User: The target is a W-HTH DNA-binding domain protein from unclassified Caudoviricetes, possibly just one domain of it: MTAEDSVISQFIAHEGVELSIVELMSMTCMNRNMVSSSIARIMKGDKLNNLVRTGYGRYTFKPNDDTKIHETAVQRLHRMFNEADSIGLKEIAKELDVHENYVHELISKVRRRHGVKVQRKVIYEVIK

The starting minibinder is: SKRRKRRRLLRKARKIKRKVRRQLSKLSKKAQRQIRYLFKYHEAQGLYGSEGGFNLFVQTLLTILERNLKKASKKERKHYKKSIKNVKRIAKE

Predicted starting complex, target first:
Amino acid sequence: MTAEDSVISQFIAHEGVELSIVELMSMTCMNRNMVSSSIARIMKGDKLNNLVRTGYGRYTFKPNDDTKIHETAVQRLHRMFNEADSIGLKEIAKELDVHENYVHELISKVRRRHGVKVQRKVIYEVIK
Amino acid sequence: SKRRKRRRLLRKARKIKRKVRRQLSKLSKKAQRQIRYLFKYHEAQGLYGSEGGFNLFVQTLLTILERNLKKASKKERKHYKKSIKNVKRIAKE
């Protein structure tokens, strides 16, 4: 869990409400620098489109039909690992829309970036 | 163990999402949008498998439900209250 996760969650929960840095400090239990830096990273990375600055230190999240939360292949794979105890290489490739050859590199990135422990297991399935 | 705890938190999050989804169409359009965004965001960030991420999910979800309950019609109020009760109960399991 990152500081950005806390800030984004508050904007989702307070949709359409103008929030100040001070209000976000209280809601997230974070200091001013942490809140300010988190907002800067959220906006630079376009992690919540339609998050707009409405004044000095004041921000509003007002989604429309085109609003989406950006998700990379690595983030998507991390989510898949959090949802399942095991998952096949073919299913990973299909969900991520990549060739199976690239899945191993993505698994390596998830291990490094998120600390997920994953073991490869080879299973022979009998076809009837 | 960390693996057993992670699995338990993921199971609780799935159960919470399932119970909320059963009531979702009975909530306001704003609440439905906020809950769908919350579910998508926490899913994408893989937050359910740690205590901090799970607690953020639960507290954020309760905030959405409670804020929308204040503006709910008489018919809608029971659906919000049921969802809040289920979330609190499952989070404590």
């Amino acid at each position: 869990m990152t500081a950005e996760d806390s800030v984004i969650s508050q904007f989702i929960a307070h949709e359409g409400v103008e929030l100040s840095i001070v209000e976000l400090m209280s809601m997230t239990c974070m200091n001013r620098n942490m809140v300010s830096s988190s907002i800067a990273r959220i906006m630079k990375g376009d992690k919540l489109n339609n998050l707009v600055r409405t004044g000095y230190g004041r921000y509003t999240f007002k989604p429309n039909d085109d609003t989406k939360i950006h998700e990379t292949a690595v983030q998507r794979l991390h989510r898949m690992f959090n949802e399942a105890d095991s998952i096949g290489l073919k299913e990973i490739a299909k969900e991520l829309d990549v060739h199976e050859n690239y899945v191993h590199e993505l698994i390596s990135k998830v291990r490094r970036r998120h600390g997920v422990k994953v073991q490869r297991k080879v299973i022979y399935e009998v076809i009837k | 163990s960390k693996r057993r705890k992670r699995r338990r938190l993921l199971r609780k999050a799935r159960k919470i999402k399932r119970k909320v989804r059963r009531q979702l169409s009975k909530l306001s359009k704003k609440a439905q949008r906020q809950i769908r965004y919350l579910f998508k965001y926490h899913e994408a960030q893989g937050l359910y498998g740690s205590e901090g991420g799970f607690n953020l999910f639960v507290q954020t979800l309760l905030t959405i439900l409670e804020r929308n309950l204040k503006k709910a019609s008489k018919k809608e109020r029971k659906h919000y209250k049921k969802s809040i009760k289920n979330v609190k109960r499952i989070a404590k399991e």

Where do they meet?

Advisor: The site spans the target's helical stretch from E4 to A13, the adjoining H14 and E15, strand residue F61, the loop from P63 to E71, and helical Q75, R79 and N82. The binder's second helix makes most of the contacts, its third lies along target M1 to H14, and its first reaches target N82 and D85. All structures and outcomes here are a model's predictions, not laboratory measurements.

User: What does R14->E do in the binder's first helix?

Advisor: R14 has no lasting contact with the target. Predicted binding is essentially unchanged, and the starting design remains the running best. The glutamate finds no partner either, which probably explains why reversing the charge matters so little.

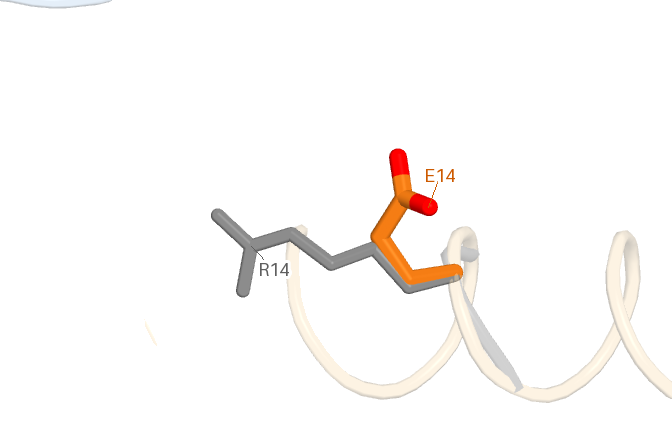
R14->E, with the old binder laid onto the new pose, the old side chain gray and the new one orange; target residues, blue in close-ups, are too distant to appear. In every panel, a dashed line is a polar contact in that particular model; the text follows the consensus of the predictions, so the two can differ.

User: What about Y41->E with T63->Q?

Advisor: Y41, in the second helix, hydrogen-bonds to target D5 and packs against D5, I8, I12 and I69. T63, in the third, rests on target A13. Computed binding goes down sharply, and the model cannot place this mutant with confidence. Trading an aromatic ring for a negative charge beside isoleucines and an aspartate is a plausible cause, though T63->Q may contribute.

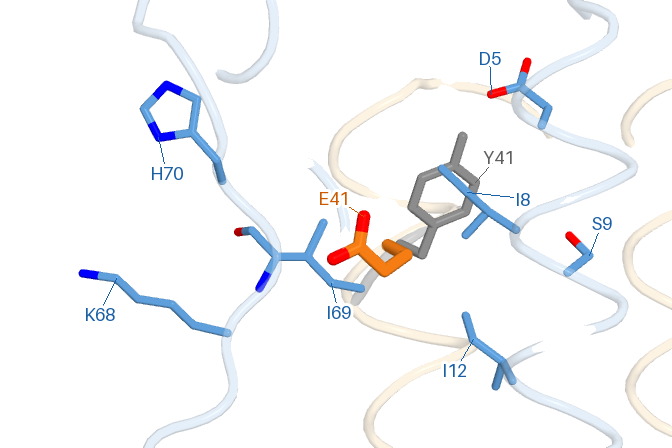
Y41->E, laid onto the earlier design's pose, near target D5, I8, I12 and I69.

User: How does Q45->L fare?

Advisor: Q45, in the second helix, hydrogen-bonds to target D5 and Q75. The replacement is strongly disfavored by the calculation. Leucine lies against Q75 but cannot form those bonds, while binder Y41 stops packing on target D5 and binder E43 leaves target R79. A greasy side chain seems ill suited to this polar spot.

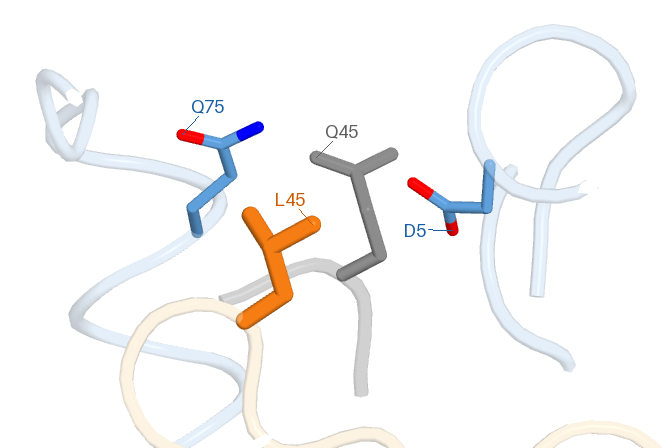
Q45->L with target D5 and Q75.

User: And G53->Y in the third helix?

Advisor: G53 only grazes target M1. Predicted affinity falls. Tyrosine packs against target M1 and D5 and hydrogen-bonds to D5, but binder K30, H42 and E43 lose contacts with target E15, S9 and R79, respectively. The ring may nudge the binder out of register, costing more than it adds.

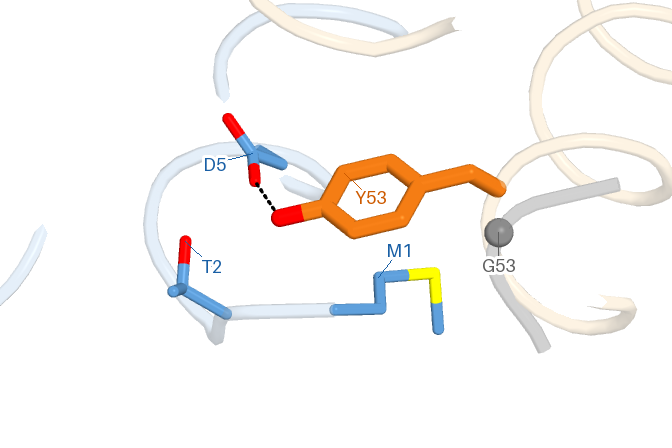
G53->Y with target M1, T2 and D5.

User: What happens with K17->V and L47->V?

Advisor: K17, in the first helix, has no regular target partner, while L47, in the loop after the second helix, packs against target M1 and D5. This mutant is expected to be a weaker binder. V17 stays unengaged, V47 only brushes D5, and binder Q45 loses its bond to D5. Valine may be too short at 47, although an effect of V17 on its helix cannot be excluded.

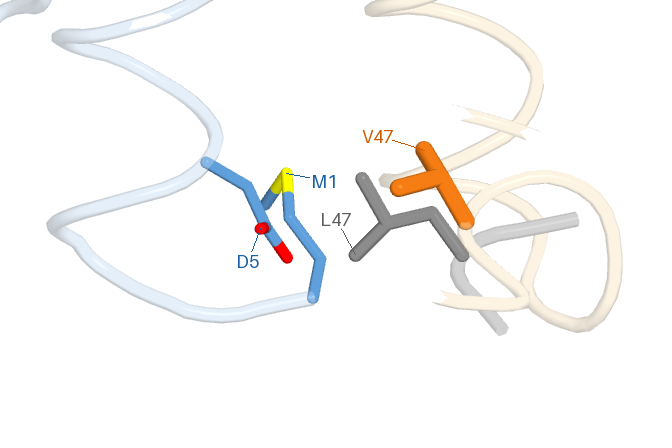
L47->V with target M1 and D5.

User: How about Q34->M with A44->R, both in the second helix?

Advisor: Q34 hydrogen-bonds to the backbone of target I12 and A13 and leans on E15, while A44 sits against target E71. Predicted binding is reduced. Methionine packs on A13 and E15 without those bonds, and arginine merely skims target I69, E71 and Q75. Binder R67 gains a bond to target A13's backbone as binder K30 loses one to target E15's. Either replacement could be responsible.

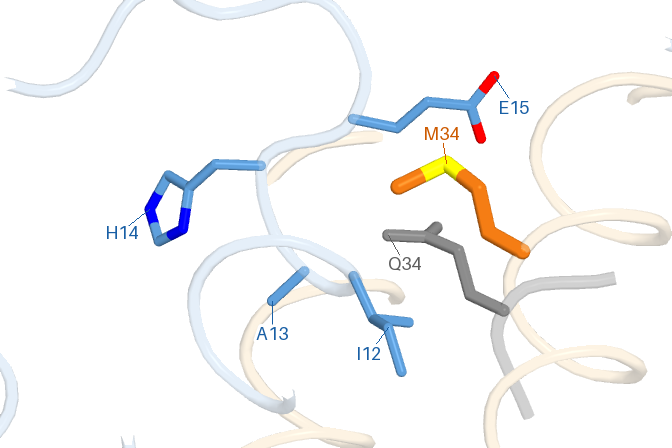
Q34->M with target I12, A13, H14 and E15.

User: What does Q34->N do alone?

Advisor: It shortens the amide side chain that bonds to the backbone of target I12 and A13. Computed binding holds about steady. Asparagine hardly reaches target I12 and E15, and the pose shifts, taking binder E43 and A44 off target R79 and E71. Glutamine's bonds appear dispensable, though the contacts do not show what compensates.

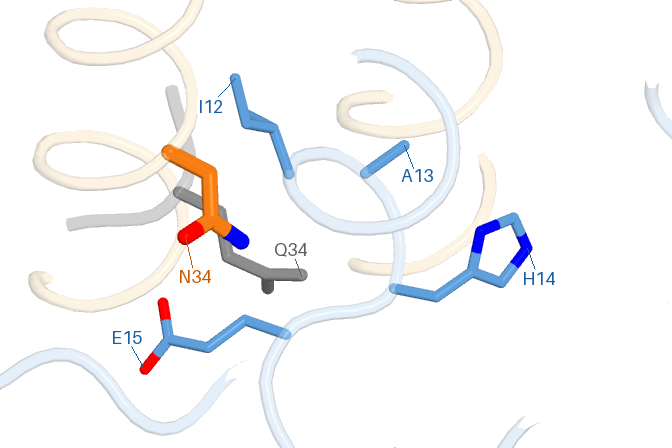
Q34->N with target I12, A13, H14 and E15.

User: And L47->I?

Advisor: Leucine here covers target M1 and D5. Predicted affinity stays about level. Isoleucine keeps only the M1 contact, while binder A44 leaves target E71 and binder Q45 loses its bond to D5. A hydrophobic side chain long enough to reach M1 may suffice, which would also fit the valine mutant.

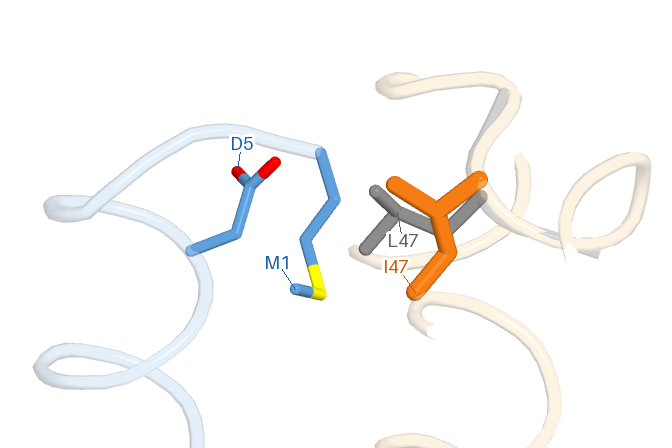
L47->I near target M1 and D5, with the old binder laid onto the new pose.

User: What about A44->S?

Advisor: The alanine rests against target E71. The calculation has no clear preference, so the starting design is still the running best. Serine lightly touches target I69 and Q75, and binder Q45's bond to D5 disappears. One small side chain apparently does about as much as another here.

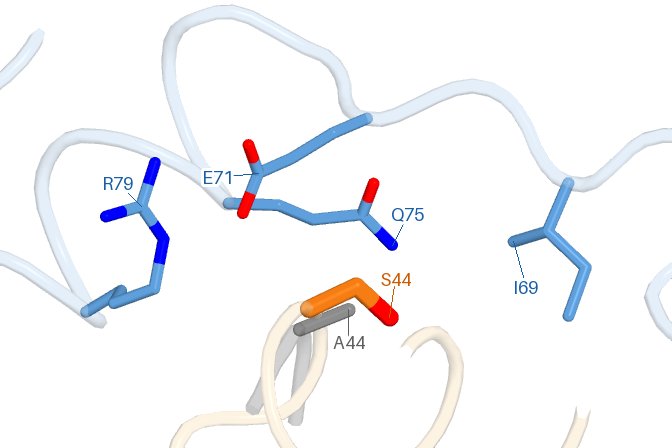
A44->S with target I69, E71, Q75 and R79.

User: How does E43->D with A44->I fare?

Advisor: E43 packs against target R79 and E83, close to the latter's matching negative charge, and A44 touches only target E71. Predicted affinity rises, and the running best now carries both replacements. Aspartate keeps the R79 contact and remains near E83, while isoleucine spreads across target I69, E71 and Q75. That fuller hydrophobic packing is a likely reason, but neither replacement is tested alone.

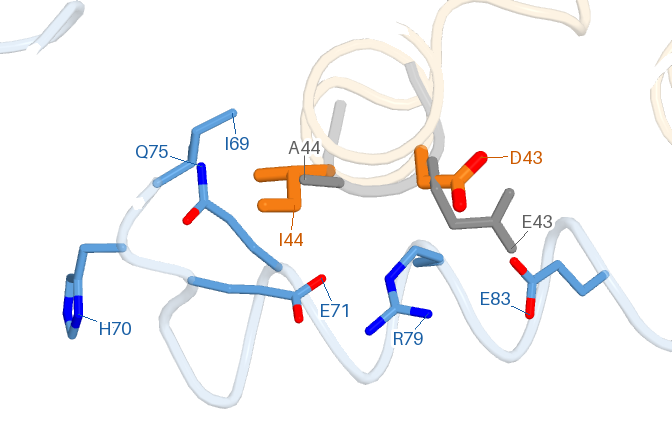
A44->I and E43->D with target I69, E71, Q75, R79 and E83.

User: On that background, what do R14->M and G53->Y do?

Advisor: In this design R14 hydrogen-bonds to the backbone of target N82, and G53 still just grazes target M1. Predicted binding is greatly reduced. Methionine has no stable contact. Tyrosine packs on target M1 and D5, bonding to D5 and the backbone of M1 and T2, but binder Y41, H42 and L47 lose contacts with target D5, S9 and M1, respectively. Crowding at 53 again seems plausible, and R14's lost bond may add to it.

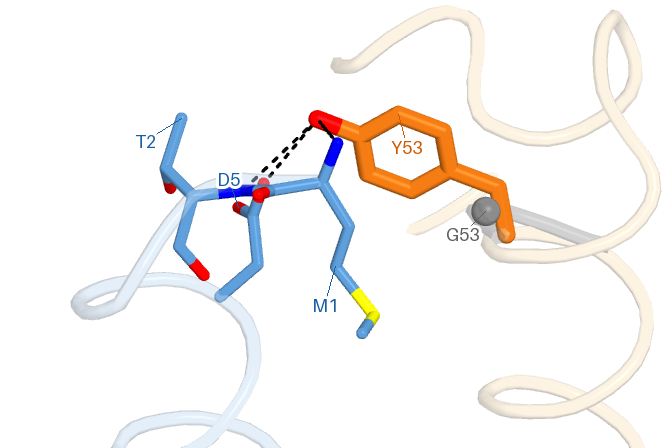
G53->Y with target M1, T2 and D5.

User: What about Y37->L in the second helix?

Advisor: Y37 packs against target I12, L48, F61, T67 and I69. Computed binding goes up, and L37 joins D43 and I44 in the running best. Leucine gives up target L48, keeps the others and adds K68. Binder R33 now rests on target P63, though binder Y41 leaves target I12. The smaller aliphatic side chain may settle more comfortably into this largely hydrophobic patch.

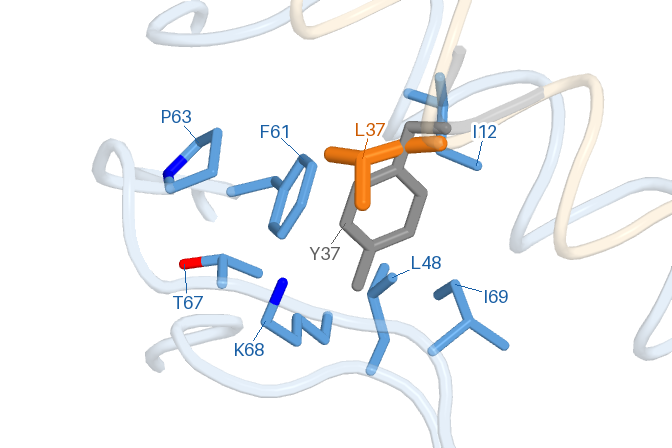
Y37->L with target I12, L48, F61, T67, K68 and I69.

User: And I44->K?

Advisor: I44 lies across target I69, E71 and Q75. This replacement is disfavored by the calculation. Lysine keeps those contacts and bonds to the backbone of target H70, but forms no salt bridge with E71, and binder L37 loses target I69. A flexible, charged chain probably fills the space less well than compact isoleucine.

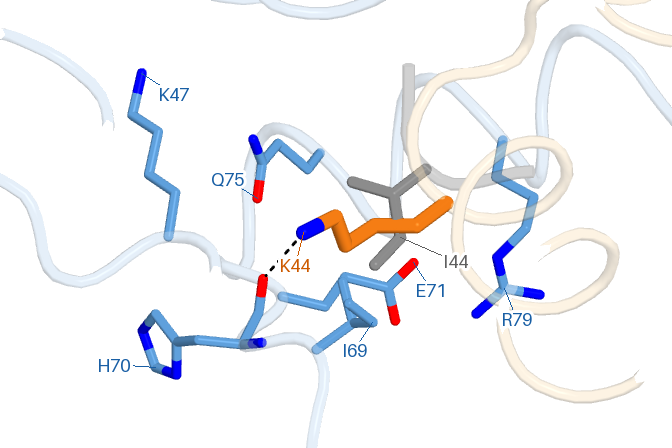
I44->K with target I69, H70, E71 and Q75.

User: What happens with Q45->T and R67->E?

Advisor: Q45 by now only brushes target D5 and Q75, while R67, in the third helix, packs against target H14. The mutant is expected to be a much weaker binder. Residue 45 makes a backbone hydrogen bond to target H78, E67 loses steady contact, and binder H42 loses its bond to target S9, although binder R6 gains packing on target N82. Leaving H14 may matter, as may threonine's poor fit in helices, but the effects cannot be separated.

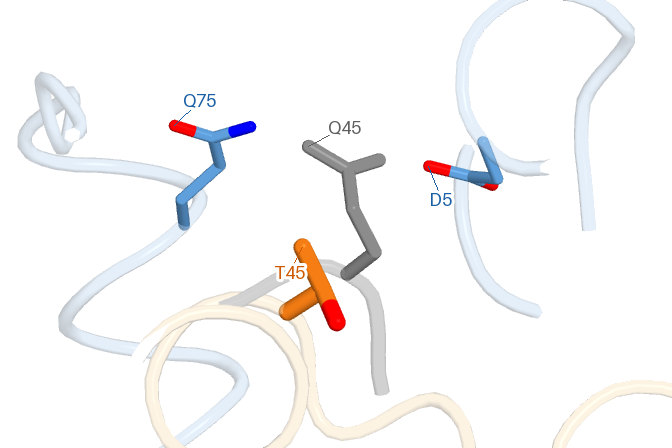
Q45->T with target D5 and Q75.

User: How does I44->R do?

Advisor: It replaces the isoleucine packed against target I69, E71 and Q75. Predicted affinity falls. Arginine holds no persistent target contact, despite the acidic E71 nearby. Together with the lysine mutant, this suggests that packing matters more here than positive charge.

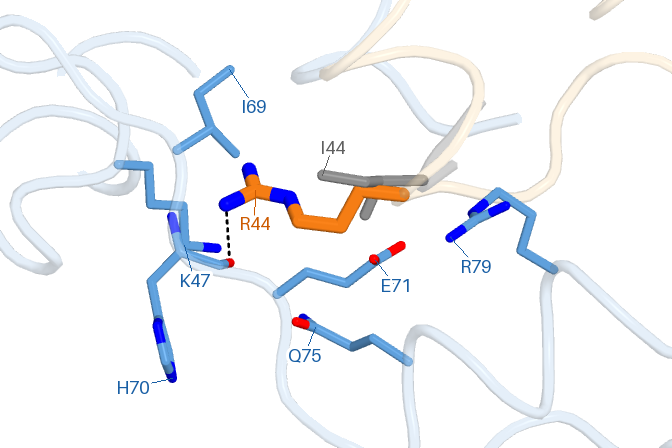
I44->R with target I69, H70, E71 and Q75.

User: And R6->A in the first helix?

Advisor: R6 hydrogen-bonds to target N82. Predicted binding is about the same, and the running best keeps its arginine. Alanine makes no lasting contact, so this peripheral bond probably contributes little.

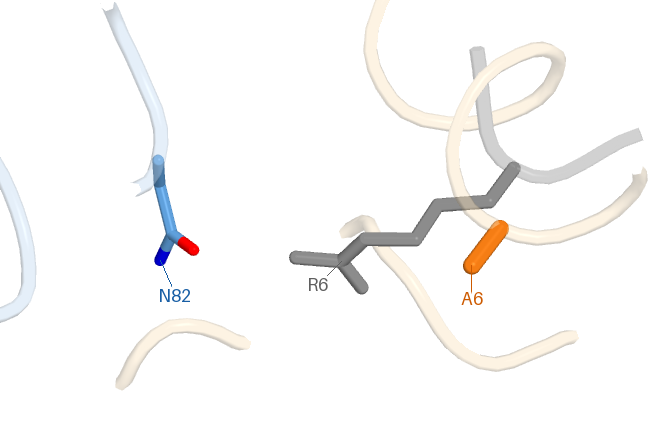
R6->A with target N82.

User: What about L37->P with Q45->E?

Advisor: L37 packs against target I12, F61, T67, K68 and I69, and Q45 lightly touches target D5 and Q75. Computed binding goes down steeply, and no reliable pose emerges. Proline could disrupt the main contact helix, and glutamate could repel D5, so either may be the cause.

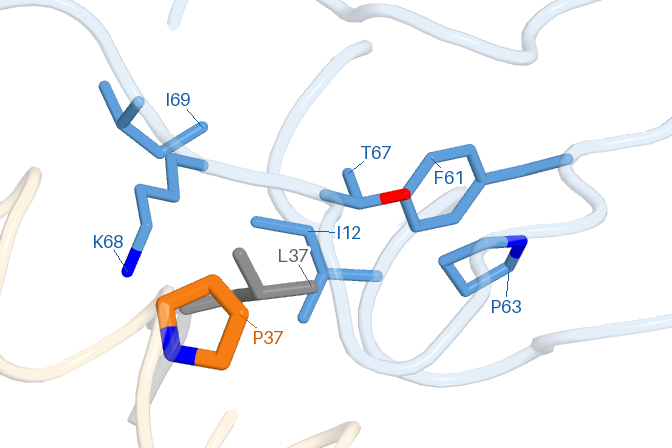
L37->P, laid onto the earlier design's pose, near target I12, F61, T67, K68 and I69.

User: Which design is best overall?

Advisor: The one carrying Y37->L, E43->D and A44->I. Its modelled interface is confident, and it is expected to be a much stronger binder than the start: SKRRKRRRLLRKARKIKRKVRRQLSKLSKKAQRQIRLLFKYHDIQGLYGSEGGFNLFVQTLLTILERNLKKASKKERKHYKKSIKNVKRIAKE

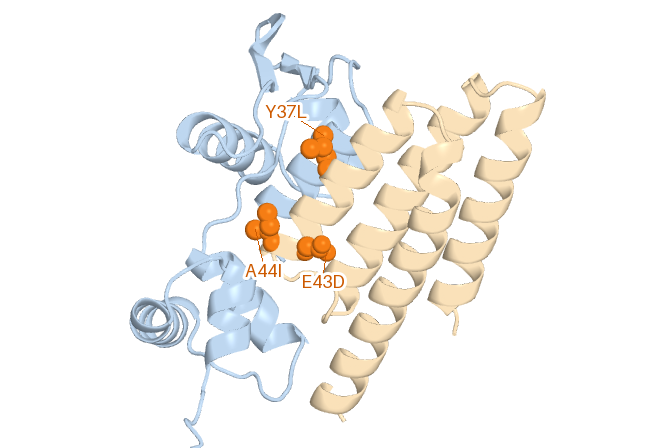
The final complex, with the target pale blue, the binder pale orange and side chains that differ from the start as orange spheres.

User: So what does this target want from a binder?

Advisor: The predictions favor an intact second helix with hydrophobic side chains facing target I8, I12, F61 and I69. That means leucine at binder position 37, tyrosine at 41 and isoleucine at 44, although the evidence for 41 comes from a paired replacement and I44 arrives together with D43. Leucine or isoleucine suits 47, against target M1.

Polar binder residues surround this core: R33 pairs with target E15 and D65, K40 with target E71, and H42 with target S9, while D43 rests on target R79. Binder L56, T60, T63, I64 and R67 line the target from M1 to H14. These roles are not tested individually. Glutamine is favored at 45, since every mutant replacing it has much lower predicted affinity, whereas alanine at 6, glutamate at 14 and asparagine at 34 are tolerated on the backgrounds tried.

The calculation disfavors a bulky ring at 53, long positive side chains at 44 and leucine at 45. Paired replacements also argue for caution with proline at 37, glutamate at 41 and valine at 47. The predictions favor snug packing that preserves neighboring contacts over extra hydrogen bonds that displace them.